Q: The target is 2-amino-4-hydroxy-6-hydroxymethyldihydropteridine pyrophosphokinase from Ereboglobus.

Target sequence: MSGCVAYISAGSNLGDREATLRGALRALGDAADVRVDAVSVIYETDPVGGVEQPAYLNLAARLGVGRSVSPEALLGEMQRIEHAFGRRRENEVRWGPRTLDLDLLLFGDVERASETLALPHPRMWERAFVLIPLREVAEVGLLGKLDQLSMTDPSVRLFSVNTRGWGGAGGR

Starting binder: SEEELEKDLQTLLKSIAFKSSLLISNMEEAKKKGTFTEEAAENFREIGEHYFELDIDVLKEIKEKHR

Backbone model:
């Protein structure tokens, strides 16, 4: 293991949601000293708050990050990717909400409590659409912790496996 | 230690059981809704394959951890 392990959540509720998630993962794997080591199944999830909007697709991923990559640097790269997908779609098609949300959940054992970065992510433990996919990519220590939490939620359901093209089975 | 290995193996087995239950539950729901098409069945098979690959990865992790 060259560096540490980070965990992220990705979501999209506008446009070609699967293609957006696939592109986001590819962009993360192309970043310097970042690898996508595992990707969860894609889930379809109900939007929160009772406001009508399209359902989300959500996934979680485990990233291997090199020793030179700080949590702040990874967050910056994730924000760049979010803007690239959102800015590109806004220019091509006039839509309402953003097409891609990336959240940094965990970065090794690092704790942060700044205005720009909180680690562990402060709301991850309340979100079934985060926890259910995260369970699938967690290393055994984290997995043991997640198994202690109730994980069934009717608003979170299986959708597809559609993220293996950059380095999964049949790739590098 | 033997205790840590057993704990890790039990964690993996619980994860396998949970994912199996989730897949079965979603297949049953699709059947109830009338959405259990040939395409949906293929999708569930692919999810099962993906889960198997993830489980193998965790097993390898446990094996390496306890060398």
């Amino acid at each position: 293991m060259s560096g540490c392990v980070a965990y992220i959540s990705a979501g999209s509720n506008l446009g070609d949601r699967e293609a957006t998630l696939r592109g986001a993962l590819r962009a993360l794997g192309d970043a310097a000293d970042v690898r996508v080591d595992a990707v969860s199944v894609i889930y379809e999830t109900d939007p929160v708050g009772g406001v009508e909007q399209p359902a989300y697709l959500n996934l979680a991923a485990r990233l291997g990050v090199g020793r030179s990559v700080s949590p702040e640097a990874l967050l910056g790269e994730m924000q760049r990717i979010e803007h690239a997908f959102g800015r590109r779609r806004e220019n091509e098609v006039r839509w309402g909400p953003r097409t891609l949300d990336l959240d940094l959940l965990l970065f090794g054992d690092v704790e942060r409590a700044s205005e720009t970065l909180a680690l562990p992510h402060p709301r991850m433990w309340e979100r079934a659409f985060v926890l259910i996919p995260l369970r699938e990519v967690a290393e055994v220590g984290l997995l043991g912790k997640l198994d202690q939490l109730s994980m069934t939620d009717p608003s979170v359901r299986l959708f597809s496996v559609n993220t293996r093209g950059w380095g999964g089975a049949g790739g590098r | 230690s033997e205790e840590e290995l057993e704990k890790d193996l039990q964690t993996l087995l619980k994860s396998i059981a949970f994912k199996s239950s989730l897949l079965i539950s979603n297949m049953e729901e699709a059947k109830k809704k009338g959405t259990f098409t040939e395409e949906a069945a293929e999708n569930f098979r692919e999810i099962g394959e993906h889960y198997f690959e993830l489980d193998i990865d965790v097993l390898k992790e446990i094996k390496e951890k306890h060398r």

A: All structures and effects described here are computed predictions, plausible but never verified by measurement.

Q: True or false: swapping T11A, I47L, Y51E and E61F into the binder strengthens binding.

A: False; predicted binding gets far weaker, with no reliable bound structure. In the starting design, T11 and E61 touch target V140, I47 sits against target V41 and L158, and Y51 hydrogen-bonds to target Y43 and E136. Y51E may put a negative charge beside E136, but no swap can be singled out. The starting design remains the current lead.

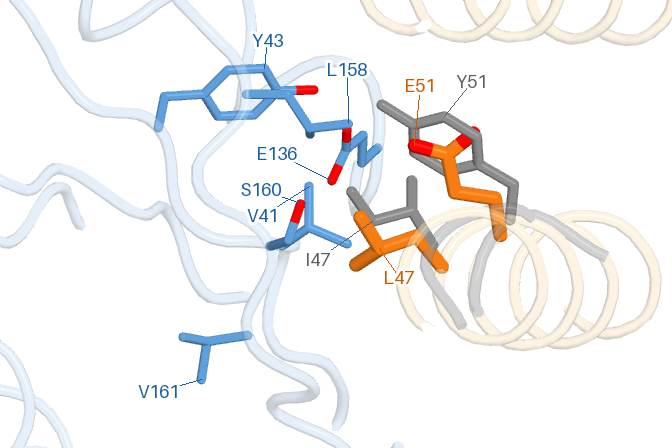
Binder swaps I47L and Y51E near target V41, Y43, E136 and L158, with old side chains gray, new ones orange and target residues blue. Throughout, dashed lines are the polar contacts of just the one model drawn; only those that persist from model to model count as bonds in the text.

Q: I'm deciding whether to order the mutant with E46K, Y51W, E61D and I62G. Does it bind better or worse than the current lead?

A: Worse; predicted binding drops. K46 leans more closely on target V161, and W51 keeps a hydrogen bond to target E136, loses the one to Y43 and reaches L158. The shorter D61 and G62 both let go of target V140. Uncovering that hydrophobic residue may be the cost, though the swaps come together.

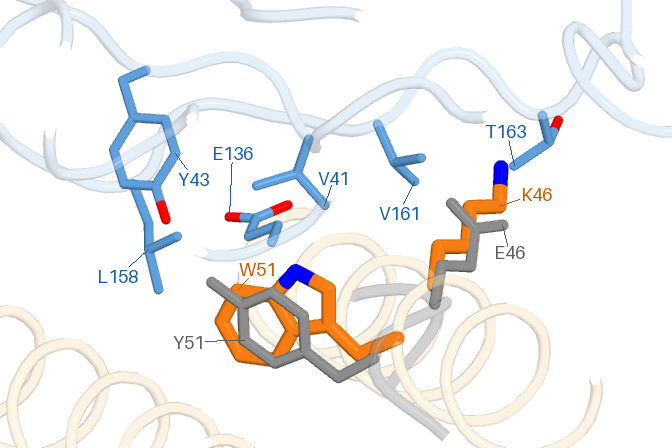
Y51W and E46K with target V41, Y43, E136, L158 and V161.

Q: Would S25Q make the binder better?

A: Probably not; it looks unchanged. Neither serine nor glutamine at this first-helix position makes lasting contact with the target, so the extra length seems to have nothing to act on.

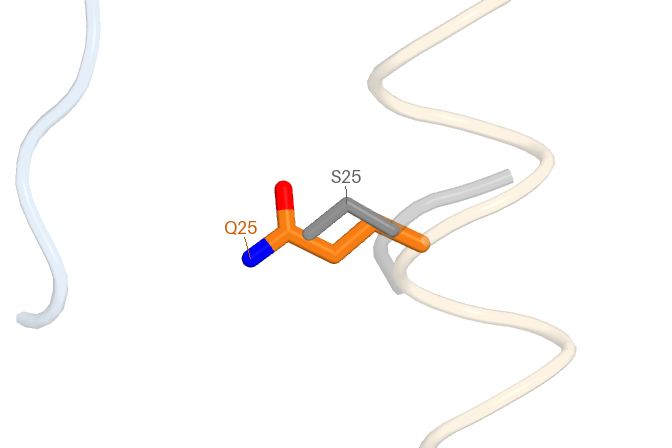
S25Q, with no target residue near enough to draw.

Q: True or false: the mutant with F18E, K19R, Y51F and E53F would outperform the current lead.

A: False, it is predicted to underperform badly. Binder F18 lies against target R135 and M151. E18 forms a salt bridge with R135, but loses M151 and sits near the like charge of target D147. F51 gives up the tyrosine's hydrogen bonds and reaches target L158, while R19 only grazes the target and F53 stays clear. Losing the ring at 18 is a plausible cause, though not an isolated one.

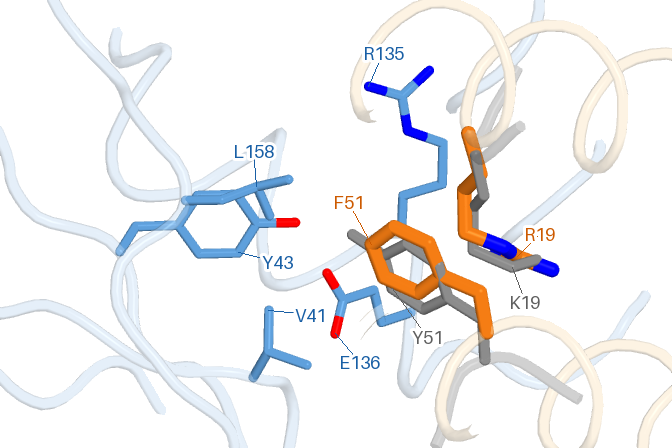
Y51F and K19R with target V41, Y43, R135, E136 and L158.

Q: True or false: L54I strengthens binding.

A: False; predicted binding is essentially unchanged. Leucine and isoleucine both rest against target E136 from the second helix, and neither can hydrogen-bond to its carboxylate. The lead stays as it is.

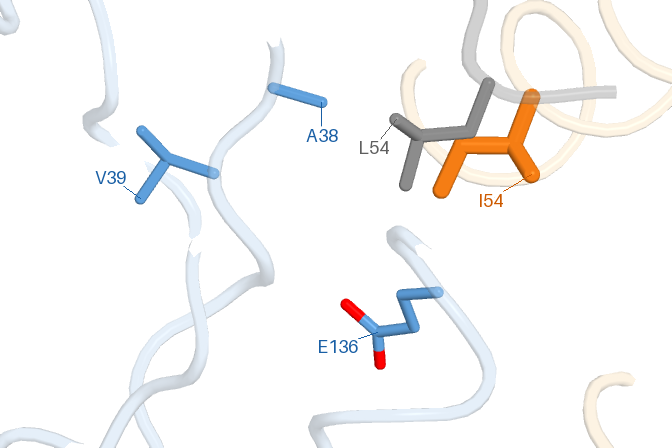
L54I with target A38, V39 and E136.

Q: Suppose I order D8I, L23R, E61W and K65M together. Better or worse than the current lead?

A: Much worse in the prediction, which finds no trustworthy way to dock it. In the lead, D8 and E61 touch target V140, with E61 also hydrogen-bonding to its backbone. L23 only brushes target L158, and K65 brushes V140. Larger hydrophobic groups might crowd V140, but there are no new contacts to check that against.

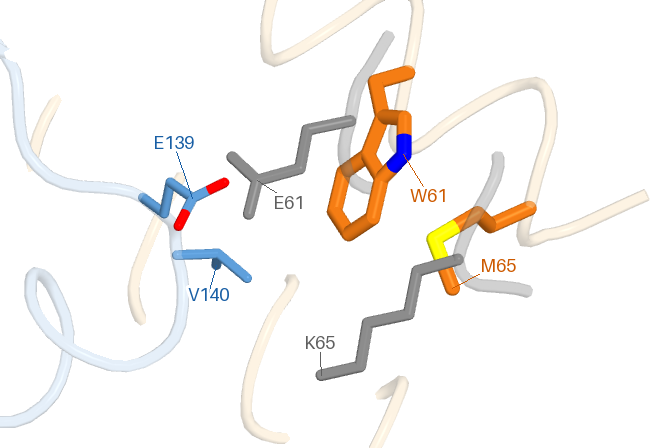
E61W and K65M laid onto the earlier design's pose, beside target E139 and V140.

Q: Would I62Q improve the binder?

A: Probably not; it looks worse. Binder I62, near the end of the second helix, covers target V140, and the polar glutamine makes no lasting contact. Farther off, binder N26 loses its hydrogen bond to the backbone of target L158. This suggests that a hydrophobic contact at one end helps seat the whole binder.

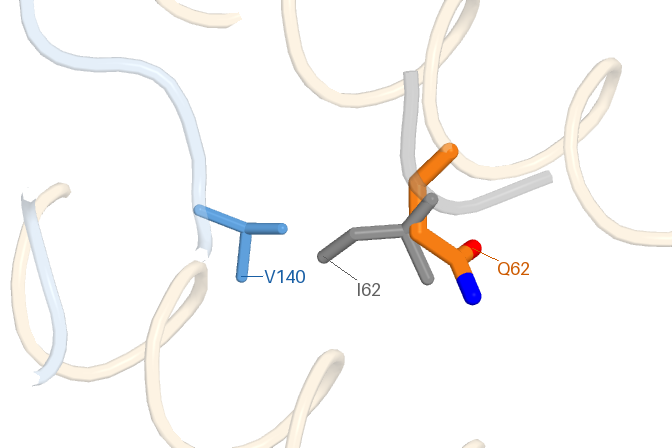
I62Q beside target V140.

Q: True or false: S15T, N26K, Y51F and E53S together would beat the current lead.

A: False, the two are predicted to tie. Position 15 shifts from target L143 to R135, and K26 keeps the asparagine's hydrogen bond to the target L158 backbone. F51 still touches target V41 and E136 without the tyrosine's hydrogen bonds, while S53 gains one to target R172. Gains and losses may cancel, but the hydroxyl at 51 appears dispensable here. None of these swaps is kept.

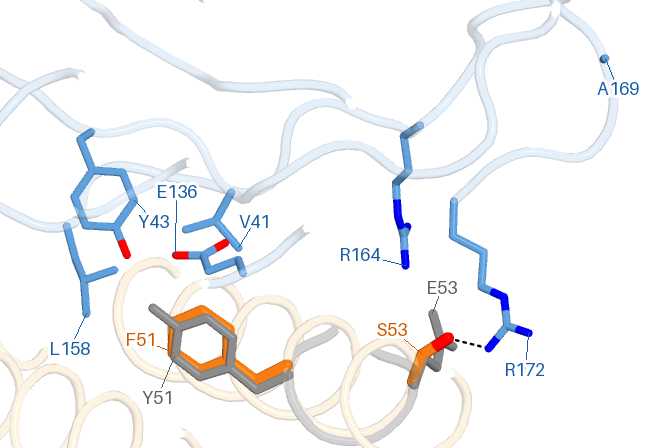
Y51F and E53S with target V41, Y43, E136 and R172.

Q: True or false: N43D strengthens binding.

A: False; predicted binding gets weaker. Binder N43 hydrogen-bonds to the backbone of F159 in a target strand. D43 moves along to target S160 and V161, bonding to the V161 backbone instead, and binder I47 and H50 lose touch with V161. Aspartate lacks asparagine's hydrogen-bond donor, which may force this less favorable arrangement.

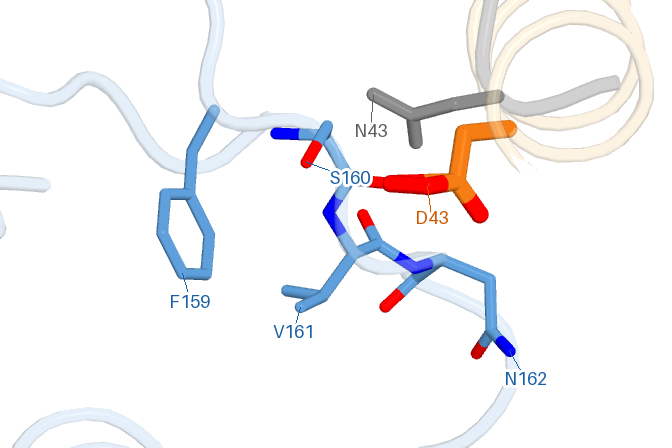
N43D with target F159, S160 and V161.

Q: If I order the I62V mutant, should I expect better or worse binding?

A: Neither, it is predicted to be about the same, so I62 stays. Valine is smaller but still reaches target V140. Set beside the glutamine and glycine mutants, this suggests that keeping a hydrophobic contact matters more than its exact size.

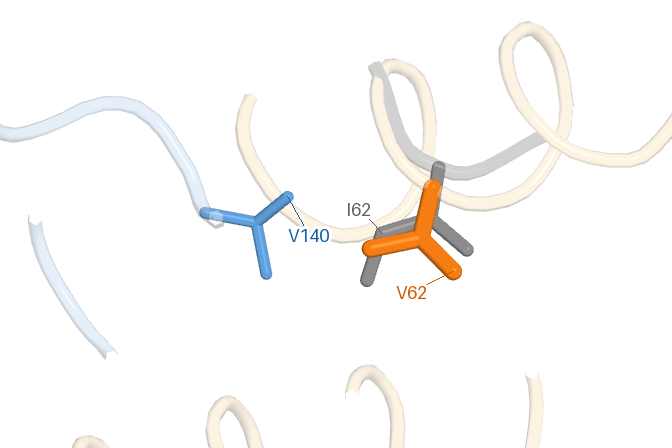
I62V beside target V140.

Q: Would K19H make the binder better?

A: Probably not; it looks worse. Both side chains only skim target E136, so the direct contacts explain little. Histidine is mostly neutral and may give up a longer-range attraction to that glutamate. Elsewhere, binder S15 loses target L143 and I47 loses V41, although F18 picks up I132.

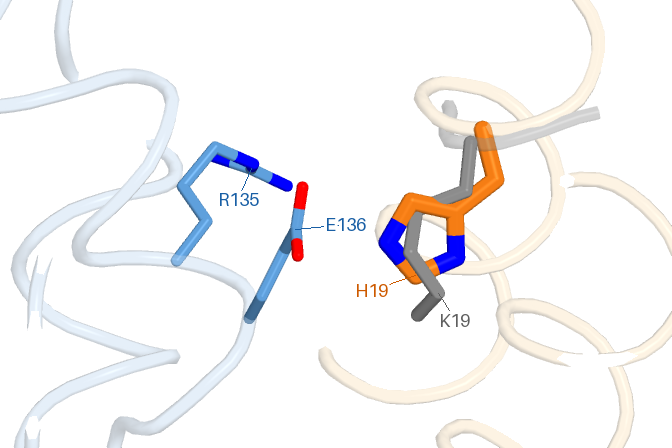
K19H near target R135 and E136.

Q: True or false: the H50D mutant would outperform the current lead.

A: False, it is predicted to fall far short. Binder H50 lies against target V41 and V161 and hydrogen-bonds to the V39 backbone. D50 trades all this for a salt bridge with target R164, and binder N43 loses its bond to target F159. A charged group seems a poor replacement for cover over these valines, even with an oppositely charged partner.

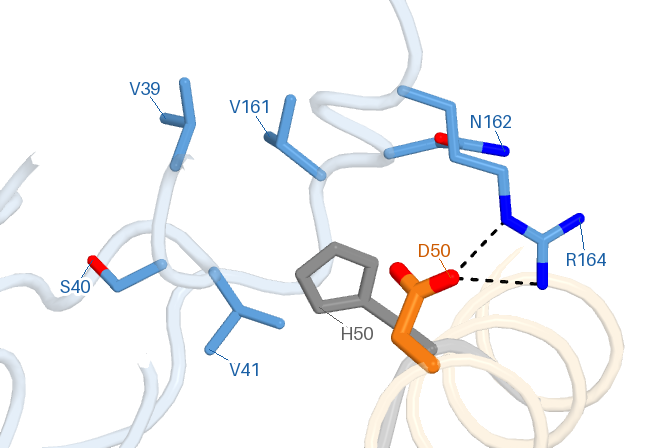
H50D with target V39, V41, V161 and R164.

Q: True or false: E46Y strengthens binding.

A: False; predicted binding weakens. Binder E46 just grazes target V161, whereas the tyrosine rests on target N162. Binder N43 switches its backbone bond from target F159 to S160, and I47 and H50 lose V161. As with N43D, the swap seems to disturb the second helix's fit along this strand.

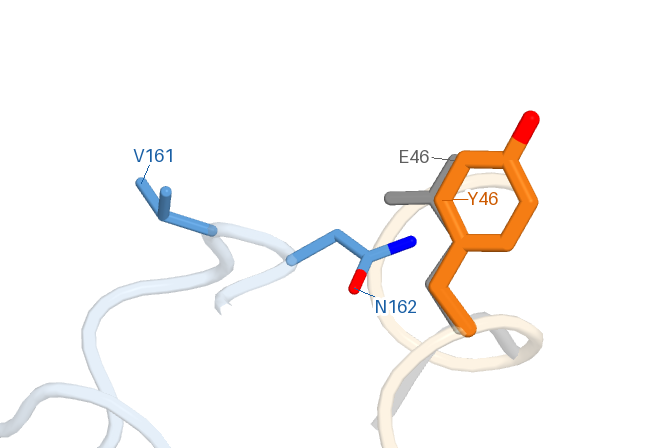
E46Y with target V161 and N162.

Q: I'm considering ordering S15D, E29A, H50V and Y51F together. Does that bind better or worse than the current lead?

A: Better; predicted binding improves, and this mutant becomes the current lead. D15 keeps the serine's contact with target L143 and adds a salt bridge to R135, despite the like charge of D147 nearby. V50 gives up the histidine's hydrogen bond but, unlike aspartate, still covers target V41 and V161. F51 sheds the tyrosine's hydrogen bonds and reaches target L158, and position 29 stays out of contact. The salt bridge and a more hydrophobic center may both help, but no swap is isolated, and Y51F also appears in a losing mutant and a tied one.

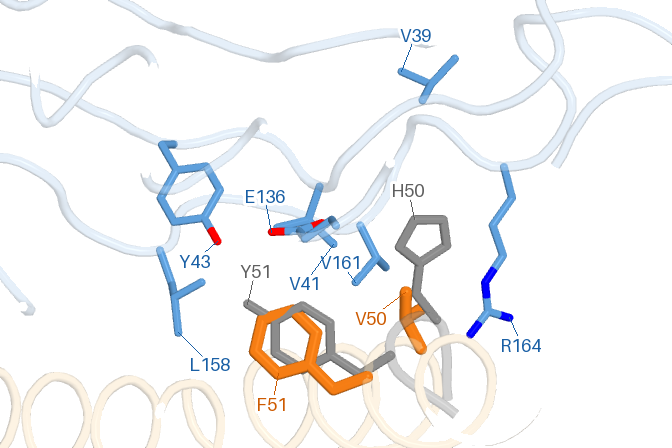
H50V and Y51F with target V41, Y43, E136, L158 and V161.

Q: Would adding K14Y make the binder better?

A: Probably not; it looks far worse, and no dependable complex emerges. Binder K14 only lightly touches target R135 and D147, so its contacts don't explain a loss this large. Its positive charge may offset the acidic pair of target D147 and binder D15, or the ring may not fit. K14 stays.

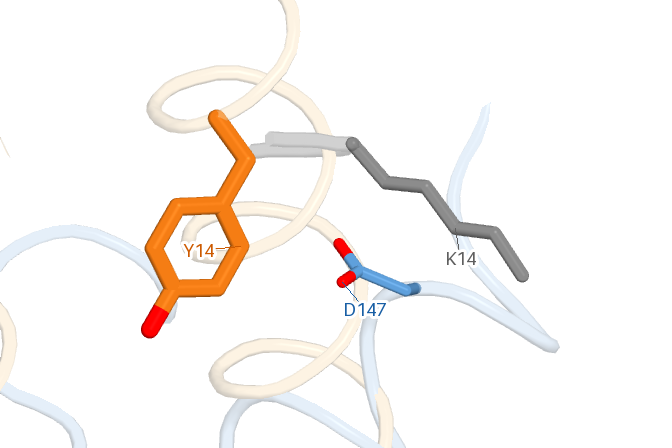
K14Y laid onto the earlier design's pose, beside target D147.

Q: True or false: the L54Q mutant would outperform the current lead.

A: True, it is predicted to outperform it, and the swap is kept. Glutamine rests against target E136 as leucine does, and adds a hydrogen bond that isoleucine could not offer either. This plausibly restores a polar partner that E136 lost with Y51F. Binder K19 also settles against E136, and V58 against target V140.

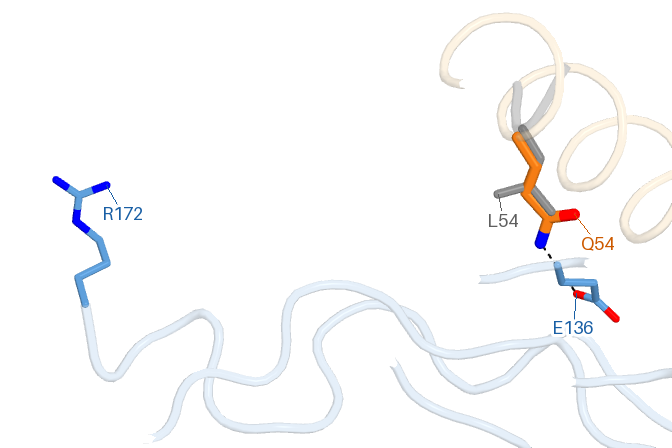
L54Q with target E136 and R172.

Q: Which design comes out best overall?

A: The one carrying S15D, E29A, H50V, Y51F and L54Q. It is predicted to bind far better than the starting design, with a confidently modelled interface.

Final binder: SEEELEKDLQTLLKDIAFKSSLLISNMEAAKKKGTFTEEAAENFREIGEVFFEQDIDVLKEIKEKHR

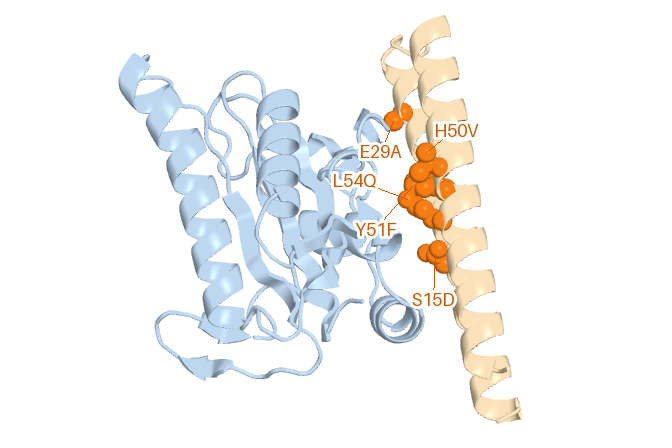
The whole final complex, with the target pale blue, the binder pale orange and side chains that differ from the start as orange spheres.

Q: What does this target want from a binder?

A: The predictions favor a hydrophobic center, with binder L22, I47, V50 and F51 covering the patch formed by target V41, Y43, L158 and V161. They also favor the ring of F18 against target I132, R135 and M151, and a branched hydrophobic residue at 62, isoleucine or valine, on target V140.

Around that, they favor well-matched polar groups: binder N26 and N43 bonding to the target backbone at L158 and F159, and Q54 bonding to target E136. D15 pairs with target R135, though its own contribution is uncertain. Lysines at binder 14 and 19, near target D147 and E136, look worth keeping, as does E61, since every mutant replacing it fares worse, always alongside other swaps.

The predictions argue against aspartate at binder 43 or 50, tyrosine at 14 or 46, histidine at 19 and glutamine at 62. They also warn against gaining a salt bridge at the price of hydrophobic contact, as both the D50 and E18 mutants do.